# Side-chain changes in a minibinder against a Panacea domain protein

The target was the Panacea domain-containing protein from *Leuconostoc suionicum*.

Target sequence: MTKIDTTSRNYNVMDIANFIVDSLNKKNTPISNLLLQKVLYYVYVDFLATKQIKLFNDPIEKWPYGPVIREVYYSFKSNGSSPILSTETVTIDESEKKETDIELFGMYFRSFDSKRFEDDANDLDLKEIREVSEKLAQDYNNSPFKLVDITHKEPMWKNHKIEIENRTWNLPYSDDELIKYFSGSTHRPWQKQ

Starting binder sequence: MRLRFVFIEKNLVVDLVDEDDKLFLELAKIDDESNPKEFEIEKSNIKKQIKEIFKEEGFELIR

Folding the sequences together gives this model.
């Protein structure tokens, strides 16, 4: 009865976001904050729907331009619409703090260290995250609004369009909706075509 | 050089900006970054200065 524990990854979402940014920068395909949110969404969905792995616990919210992870969005917002060229600080729990970590307002922050993260993470997870992010960056970096349009056609977003455009807060994607919709491989923009 | 700290539950963004040998603290609401408050601070005793600025501005410190 431990398969729930072995299928759960409790990655820090800022580590995942920074890893994607760093990986794509090393491939000379840096992406905007807008595209990063969609890449994170489809990375999450890939693990959830095709591997039965919940990659992180942070909610993915329904925003006017599609799925967004609030902490990631605001962490990279200073880049505007420009490609993200550097990583951002990682918010951590008090239980994870080290003496050298920055504390502000009872919250703790560290820098992103790509080597340390890659050494600590599951190798197969990192490989999959790279493959999904590289595919989406390759296909949509020059036309990120095409990927936004794809998210707008998904029923989880489309059925709530009026609420989203009226700025109803806390409209998360549910894992059950994502699993149900993305069980069909034709719905997966991060895979073949 | 710039470091950004995001506090979703407090509706707050804090930027620590190091320019021209000066250190600036910029405070803004997450949903309205158009009018940040900016404070020049010394590079010594940074934590104390930040806590004093937040006390004066009415932001609550958790710790």
């Amino acid at each position: 009865m431990t398969k729930i524990d072995t299928t759960s990854r409790n990655y820090n979402v800022m580590d995942i976001a920074n890893f994607i940014v760093d990986s794509l920068n090393k491939k000379n395909t840096p992406i905007s904050n807008l595209l990063l949110q969609k890449v994170l969404y489809y990375v999450y969905v890939d693990f959830l729907a095709t591997k039965q792995i919940k990659l992180f616990n942070d909610p993915i919210e329904k925003w006017p331009y599609g799925p967004v992870i609030r902490e990631v969005y605001y962490s990279f917002k200073s880049n505007g619409s420009s490609p993200i060229l550097s990583t951002e600080t990682v918010t951590i729990d008090e239980s994870e703090k080290k003496e050298t970590d920055i504390e502000l307002f009872g919250m703790y922050f560290r820098s992103f260290d790509s080597k340390r993260f890659e050494d600590d993470a599951n190798d197969l997870d990192l490989k999959e995250i790279r493959e999904v992010s590289e595919k989406l960056a390759q296909d949509y970096n020059n036309s990120p609004f095409k990927l936004v349009d794809i998210t707008h056609k998904e029923p989880m977003w489309k059925n709530h369009k009026i609420e989203i455009e009226n700025r109803t807060w806390n409209l998360p994607y549910s894992d059950d909706e994502l699993i149900k919709y993305f069980s069909g491989s034709t719905h997966r923009p991060w895979q073949k075509q | 050089m710039r470091l950004r700290f995001v506090f979703i539950e407090k509706n707050l963004v804090v930027d620590l900006v190091d320019e021209d040998d000066k250190l600036f603290l910029e405070l803004a609401k997450i949903d309205d970054e158009s009018n940040p408050k900016e404070f020049e601070i010394e590079k010594s005793n940074i934590k104390k200065q930040i806590k004093e600025i937040f006390k004066e501005e009415g932001f609550e410190l958790i710790r």

Nothing here was measured: every structure and every effect on binding is a computational prediction.

## 1. Ile8Met, Lys10Gly, Glu33Asp and Lys47Arg

The binder with Ile8Met, Lys10Gly, Glu33Asp and Lys47Arg ranked far lower than its parent, the starting design. In the parent's loops, Ile8 lay against target Arg70 and Glu71, Lys10 grazed target Phe105, and Glu33 formed a salt bridge with target Lys77. Helical Lys47 had no stable partner. The variant could not be placed reliably on the target, so any cost from glycine's flexibility or aspartate's shorter reach remained conjecture.

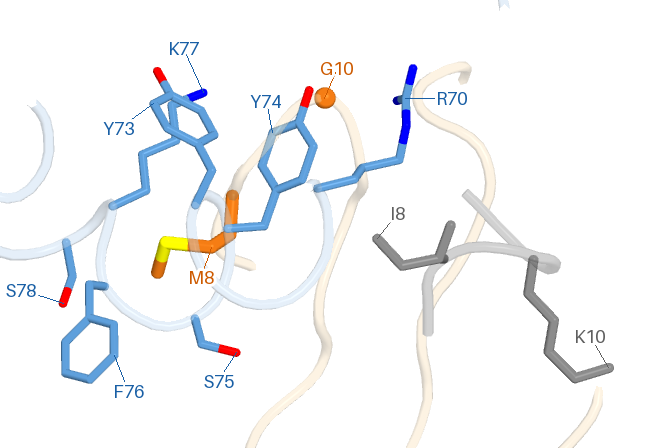
Ile8Met and Lys10Gly laid onto the parent's pose near target Arg70, Tyr74 and Ser75, with old side chains gray, new ones orange and target residues blue. These views use one predicted model apiece and draw its polar contacts as dashes; some don't hold up in repeat predictions, and the text doesn't count them.

## 2. Lys10Ser and Glu33Trp

Lys10Ser with Glu33Trp brought a large predicted loss and left the binding mode uncertain. Serine shortened the side chain beside target Phe105, while tryptophan removed the charge that had paired with target Lys77. Either change could have been responsible.

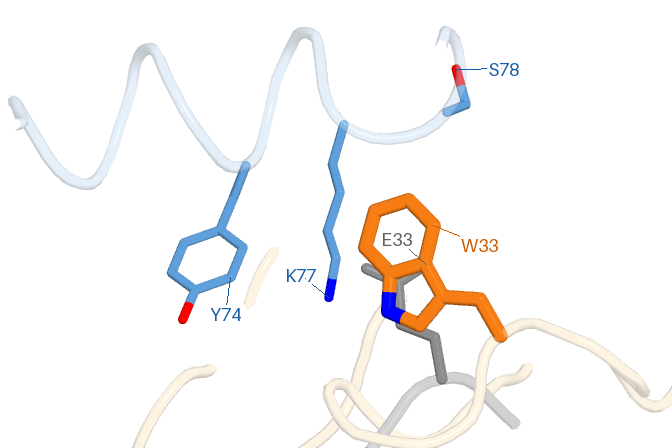
Glu33Trp with target Tyr74, Lys77 and Ser78.

## 3. Ile8Ala and Arg63Tyr

Predicted affinity decreased sharply with Ile8Ala and Arg63Tyr, and no dependable complex emerged. The binder's terminal Arg63 had made no lasting contact, whereas Ile8 had rested on target Arg70 and Glu71. Alanine's lone methyl group probably covered too little of those long side chains, although it was not tested alone.

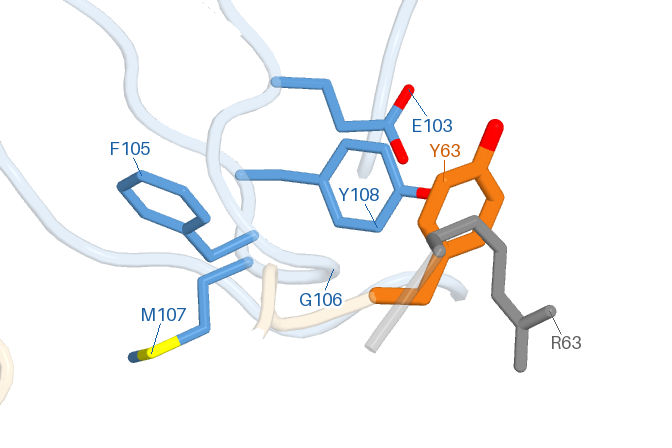
Arg63Tyr laid onto the parent's pose near target Glu103, Phe105 and Tyr108.

## 4. Phe5Tyr and Ile30Phe

Together, Phe5Tyr and Ile30Phe were expected to hurt. Phe5, on the binder's first strand, had nestled among target Ile102, Leu104 and Phe109, and the loop residue Ile30 had touched target Tyr74. A hydroxyl is costly to bury without a partner, and a ring may have crowded position 30, but the variant's pose was too doubtful to confirm either idea.

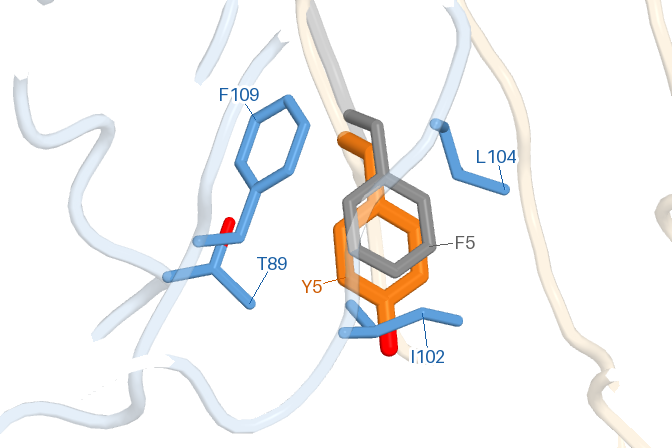
Phe5Tyr with target Thr89, Ile102, Leu104 and Phe109.

## 5. Ile8Leu and Phe54Val

Ile8Leu and Phe54Val produced a large predicted gain. Leu8 kept the contacts with target Arg70 and Glu71 and also reached Tyr74. In the binder's helix, the smaller Val54 still touched target Phe105, which now met binder Ile50 and Lys51 as well. Binder Leu3 picked up target Thr89.

Leucine branches farther from the backbone than isoleucine, which may have suited the target's helical surface, while valine may have let the binder's helix settle around Phe105. Their contributions were not separated, and both were carried into the new parent.

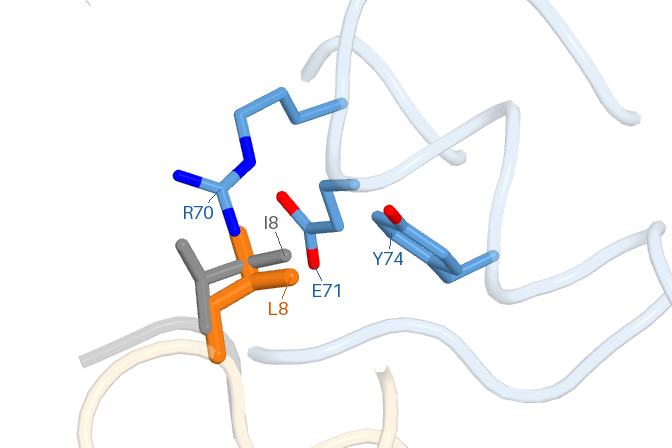
Ile8Leu with target Arg70, Glu71 and Tyr74.

## 6. Arg4Ile and Lys10Arg

The variant carrying Arg4Ile and Lys10Arg ranked far below this parent and had no trustworthy pose. On the first strand, Arg4 had lain against target Ser75 and hydrogen-bonded to the Tyr74 backbone, while its own backbone bonded to target Thr89. Isoleucine cannot donate a side-chain hydrogen bond, a plausible cause of the loss. However, position 10 also changed, placing a bulkier charged group where lysine had leaned on target Phe105.

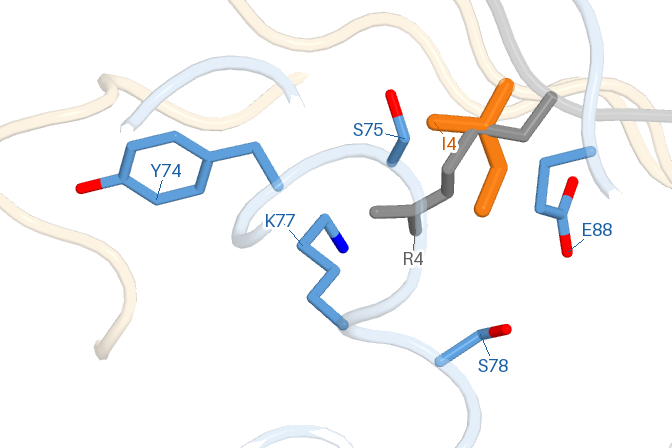
Arg4Ile with target Tyr74, Ser75, Ser78 and Glu88.

## 7. Phe5Ala, Leu8Tyr, Lys47Trp and Lys51Asn

A large predicted loss followed Phe5Ala, Leu8Tyr, Lys47Trp and Lys51Asn. Alanine removed the ring from the target's Ile102, Leu104 and Phe109 cluster, and tyrosine added bulk where Leu8 had fitted beside target Arg70, Glu71 and Tyr74. Both helical lysines had formed salt bridges with target Glu103 in this parent, which neutral replacements could not do. With so much altered and the docking unresolved, no single cause stood out.

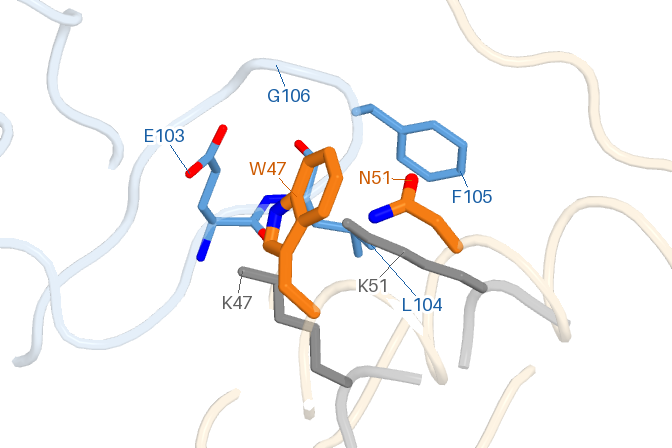
Lys47Trp and Lys51Asn with target Glu103, Leu104 and Phe105.

## 8. Val6Ser and Phe7Ile

Val6Ser and Phe7Ile were expected to hurt badly. These first-strand neighbours had served different surfaces of the target: Val6 met Tyr74 and Ser75, while Phe7 spanned Leu104, Phe105, Met107 and Phe109. Polar serine and smaller isoleucine probably offered too little nonpolar surface, though the model settled on no clear arrangement.

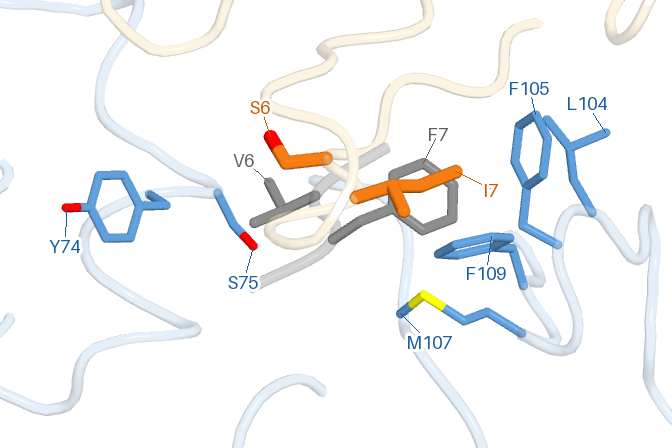
Phe7Ile and Val6Ser with target Tyr74, Ser75, Leu104, Phe105, Met107 and Phe109.

## 9. Phe5Tyr, Leu12Asp and Glu33Leu

With Phe5Tyr, Leu12Asp and Glu33Leu, predicted affinity decreased steeply and the binder's placement became unreliable. Leu12, on the second strand, had lain against target Phe105, an unpromising neighbour for a carboxylate. Tyrosine again brought a hydroxyl to the nonpolar site of Phe5. Glu33 only brushed target Tyr74 and Lys77 in this parent, so its replacement seemed a less likely cause.

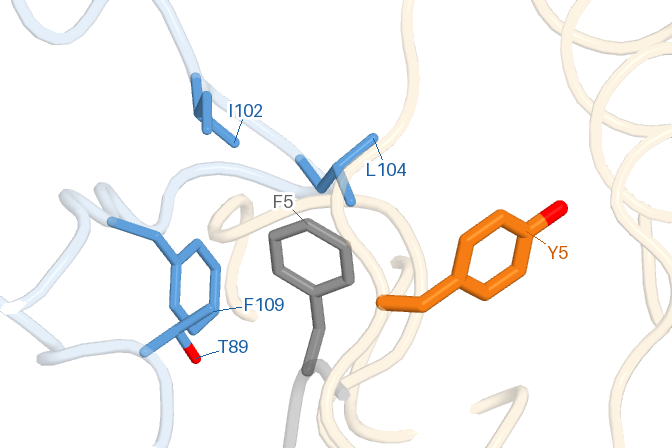
Phe5Tyr laid onto the parent's pose near target Thr89, Ile102, Leu104 and Phe109.

## 10. Phe5Thr, Phe7Val, Lys10Ile and Glu33Asp

Combining Phe5Thr, Phe7Val, Lys10Ile and Glu33Asp gave a variant that ranked much lower, again without a credible pose. Both first-strand rings gave way to short, branched side chains, probably leaving target Leu104 and Phe109 poorly covered. The loop changes, near target Phe105 and Lys77 respectively, may have added to the cost.

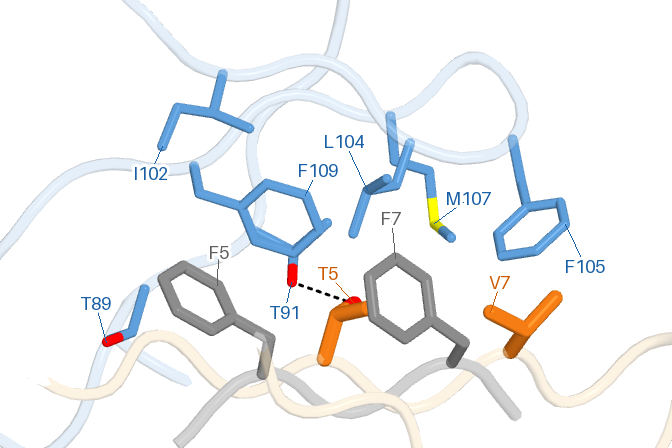
Phe5Thr and Phe7Val with target Ile102, Leu104, Phe105, Met107 and Phe109.

## 11. Phe5Ile and Leu61Phe

Phe5Ile and Leu61Phe led to a large predicted loss. Ile5 retained target Phe109 but no longer reached Ile102 or Leu104. Near the binder's C-terminus, Phe61 lost leucine's contact with target Phe105, and binder Leu12 also parted from that ring. New polar contacts from binder Arg2 to target Ser78 and Glu88 apparently did not compensate. Keeping the side chains hydrophobic was not enough, which suggested that shape mattered too.

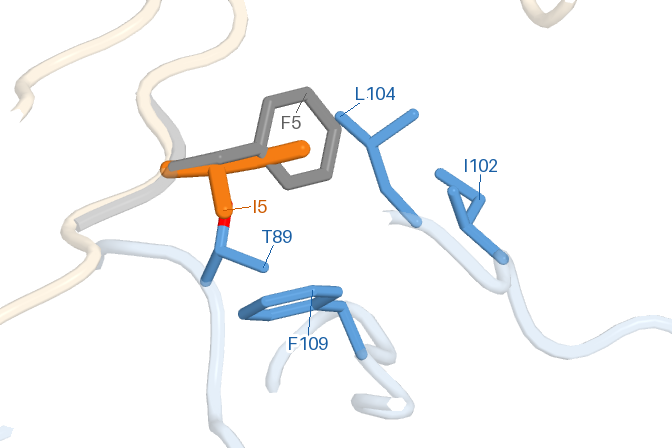
Phe5Ile with target Thr89, Ile102, Leu104 and Phe109.

## 12. Arg2Lys, Phe7Tyr and Leu61Val

Arg2Lys, Phe7Tyr and Leu61Val looked conservative, and their predicted effect was a large loss. Like arginine, Lys2 only skimmed target Ser78, and Tyr7 kept the same partners as phenylalanine. The visible differences lay elsewhere: Val61, Lys10 and Leu12 of the binder all lost their hold on target Phe105, and Leu3 left target Thr89. Poorer enclosure of Phe105 was a reasonable explanation, though a cost from tyrosine's hydroxyl could not be excluded.

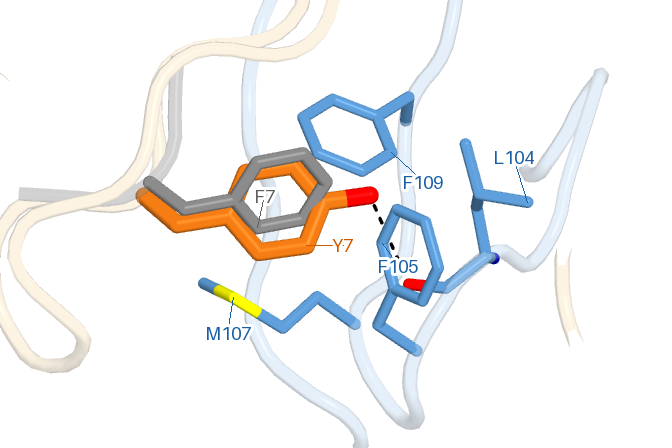
Phe7Tyr with target Leu104, Phe105, Met107 and Phe109.

## 13. Leu12Phe, Val14Ile, Ile50Val and Lys51Glu

Predicted affinity increased with Leu12Phe, Val14Ile, Ile50Val and Lys51Glu. On the second strand, Phe12 set an aromatic ring against target Phe105, and Ile14 came just within reach of target Leu104. In the helix, Val50 kept Leu104 but released Phe105. Glu51 gave up lysine's salt bridge and sat near the like charge of target Glu103, yet it still touched Phe105 and now hydrogen-bonded to its backbone.

Binder Lys47 gained Leu104 and Glu60 gained Phe105, while Leu3 and Lys10 lost their contacts. The new packing and hydrogen bond may have outweighed the repulsion. All four changes passed into the next parent.

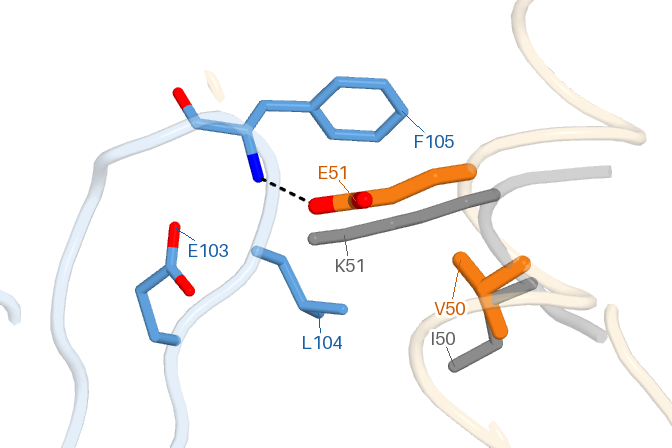
Lys51Glu and Ile50Val with target Glu103, Leu104 and Phe105.

## 14. Ile30Leu, Ser34Glu and Glu60Asp

Ile30Leu, Ser34Glu and Glu60Asp left predicted affinity essentially unchanged. Leu30 preserved the contact with target Tyr74 and added a hydrogen bond from its backbone to target Lys77. Position 34 remained out of steady contact, and Asp60 touched target Phe105 as glutamate had. The extra bond brought no net benefit, and the parent was retained.

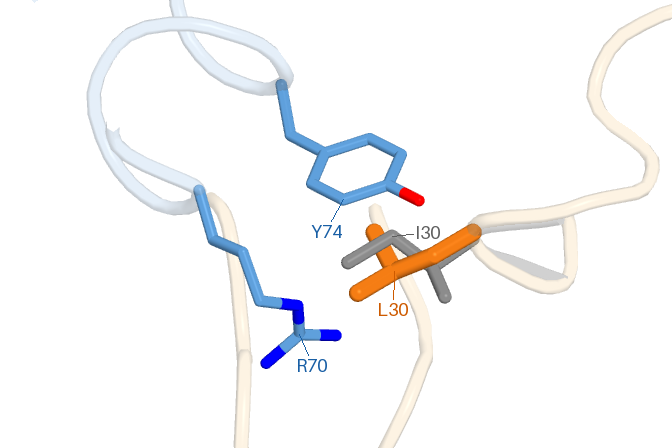
Ile30Leu with target Arg70 and Tyr74.

## 15. Ile30Leu and Ile46Val

The pairing of Ile30Leu with Ile46Val ranked about level with the parent and was not kept. Leu30 again met target Tyr74 and bonded through its backbone to target Lys77, while neither residue at helical position 46 engaged the target. Leucine and isoleucine appeared largely interchangeable beside Tyr74.

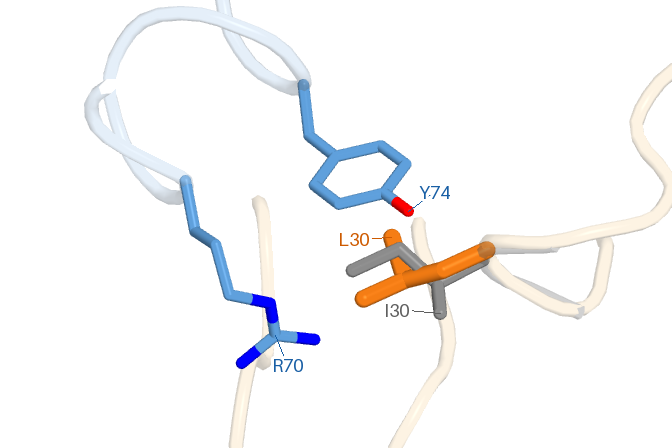
Ile30Leu beside target Arg70 and Tyr74.

## 16. Glu26Gln, Leu27Val and Ile30Leu

Glu26Gln, Leu27Val and Ile30Leu yielded a predicted gain and defined the next parent. Positions 26 and 27, on the third strand, had no stable target contact before or after, and Leu30 simply kept target Tyr74. Elsewhere, binder Arg2 formed a salt bridge with target Glu88, and Lys10 returned to target Phe105. Binder Lys47 lost its salt bridge to target Glu103, but Glu51 no longer lay close to that acid.

Since Ile30Leu had appeared in two neutral variants, the strand changes may have acted indirectly through the binder's fold. Their own contacts did not explain the gain.

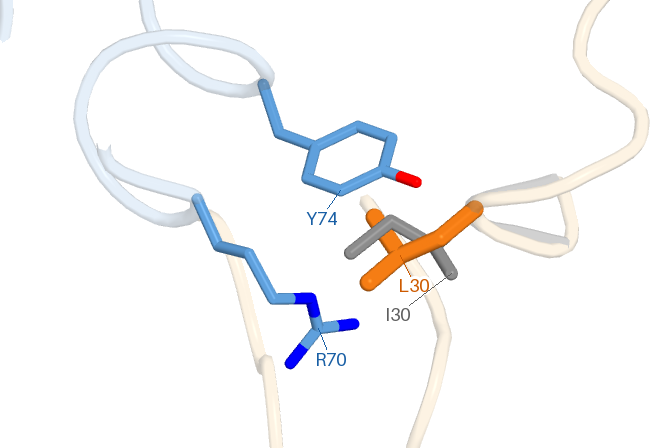
Ile30Leu near target Arg70 and Tyr74.

## 17. Leu3Asp and Glu51Lys

Leu3Asp with Glu51Lys ranked lower than the parent. Asp3 lost leucine's faint contact with target Thr89. Lys51 and Lys47 both formed salt bridges with target Glu103, but the hydrogen bond from position 51 to the target's Phe105 backbone disappeared. Binder Lys47 and Val50 also left target Leu104, as Val50 and Ile14 took up contact with Phe105.

The salt bridges may have been a poor exchange for that bond and packing. Aspartate is also a weak strand former, so the loss could not be assigned to position 51 alone.

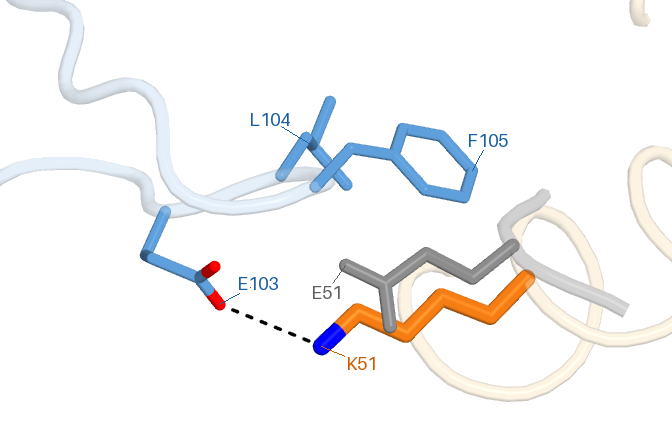
Glu51Lys with target Glu103, Leu104 and Phe105.

## 18. Leu3Met, Asp18Glu, Glu19Arg and Glu42Ser

Leu3Met, Asp18Glu, Glu19Arg and Glu42Ser made no appreciable predicted difference, and none was carried forward. Met3 reached target Ile102, whereas leucine had grazed target Thr89. The other positions, on the second strand and in a loop, stayed clear of the target, which may explain why even a charge reversal was tolerated.

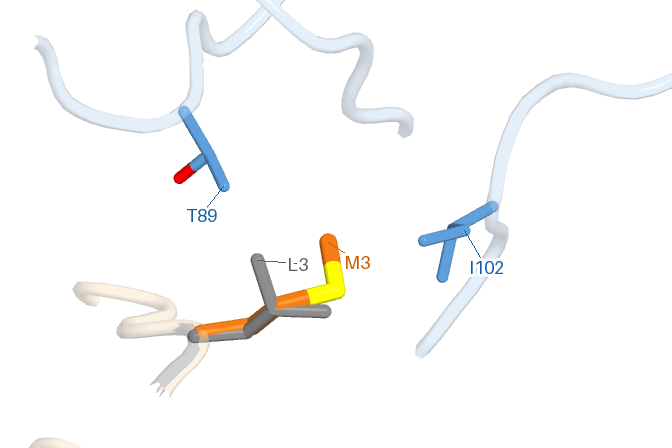
Leu3Met with target Thr89 and Ile102.

## The final design and what the target favored

Variant 16 was the best design overall. It ranked far higher than the start, had a confidently predicted interface, and carried Ile8Leu, Leu12Phe, Val14Ile, Glu26Gln, Leu27Val, Ile30Leu, Ile50Val, Lys51Glu and Phe54Val.

Final binder sequence: MRLRFVFLEKNFVIDLVDEDDKLFLQVAKLDDESNPKEFEIEKSNIKKQVEEIVKEEGFELIR

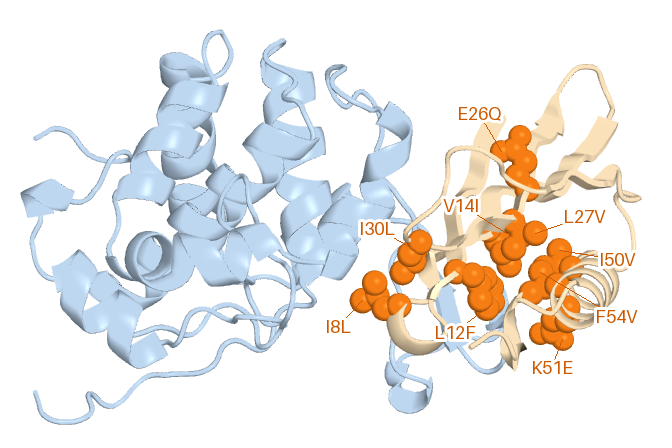
The final complex, with the target pale blue, the binder pale orange and side chains that differ from the start as orange spheres.

The predictions favored phenylalanine at binder positions 5 and 7, covering the target's nonpolar patch of Ile102, Leu104, Phe105, Met107 and Phe109. Every variant that made either residue smaller or added a hydroxyl ranked lower, although always alongside other changes. Around target Leu104 and Phe105, the preferred binder combined aromatic Phe12, compact Val50 and Val54, and a backbone-binding Glu51, supported by Lys10, Lys47 and Glu60.

Along the target's helical surface from Arg70 to Ser75, the models favored aliphatic binder residues: Val6, Leu8, and leucine or isoleucine at position 30. Binder Arg4 supplied hydrogen bonds, while Arg2 and Glu33 paired with target Glu88 and Lys77.

The patterns to avoid, according to these predictions, were smaller or more polar residues at positions 4 to 8 that surrendered existing contacts, a charge at position 12, and replacements of Leu61 that loosened the packing around target Phe105. Extra salt bridges did not rescue variants in which that nonpolar patch was less well fitted.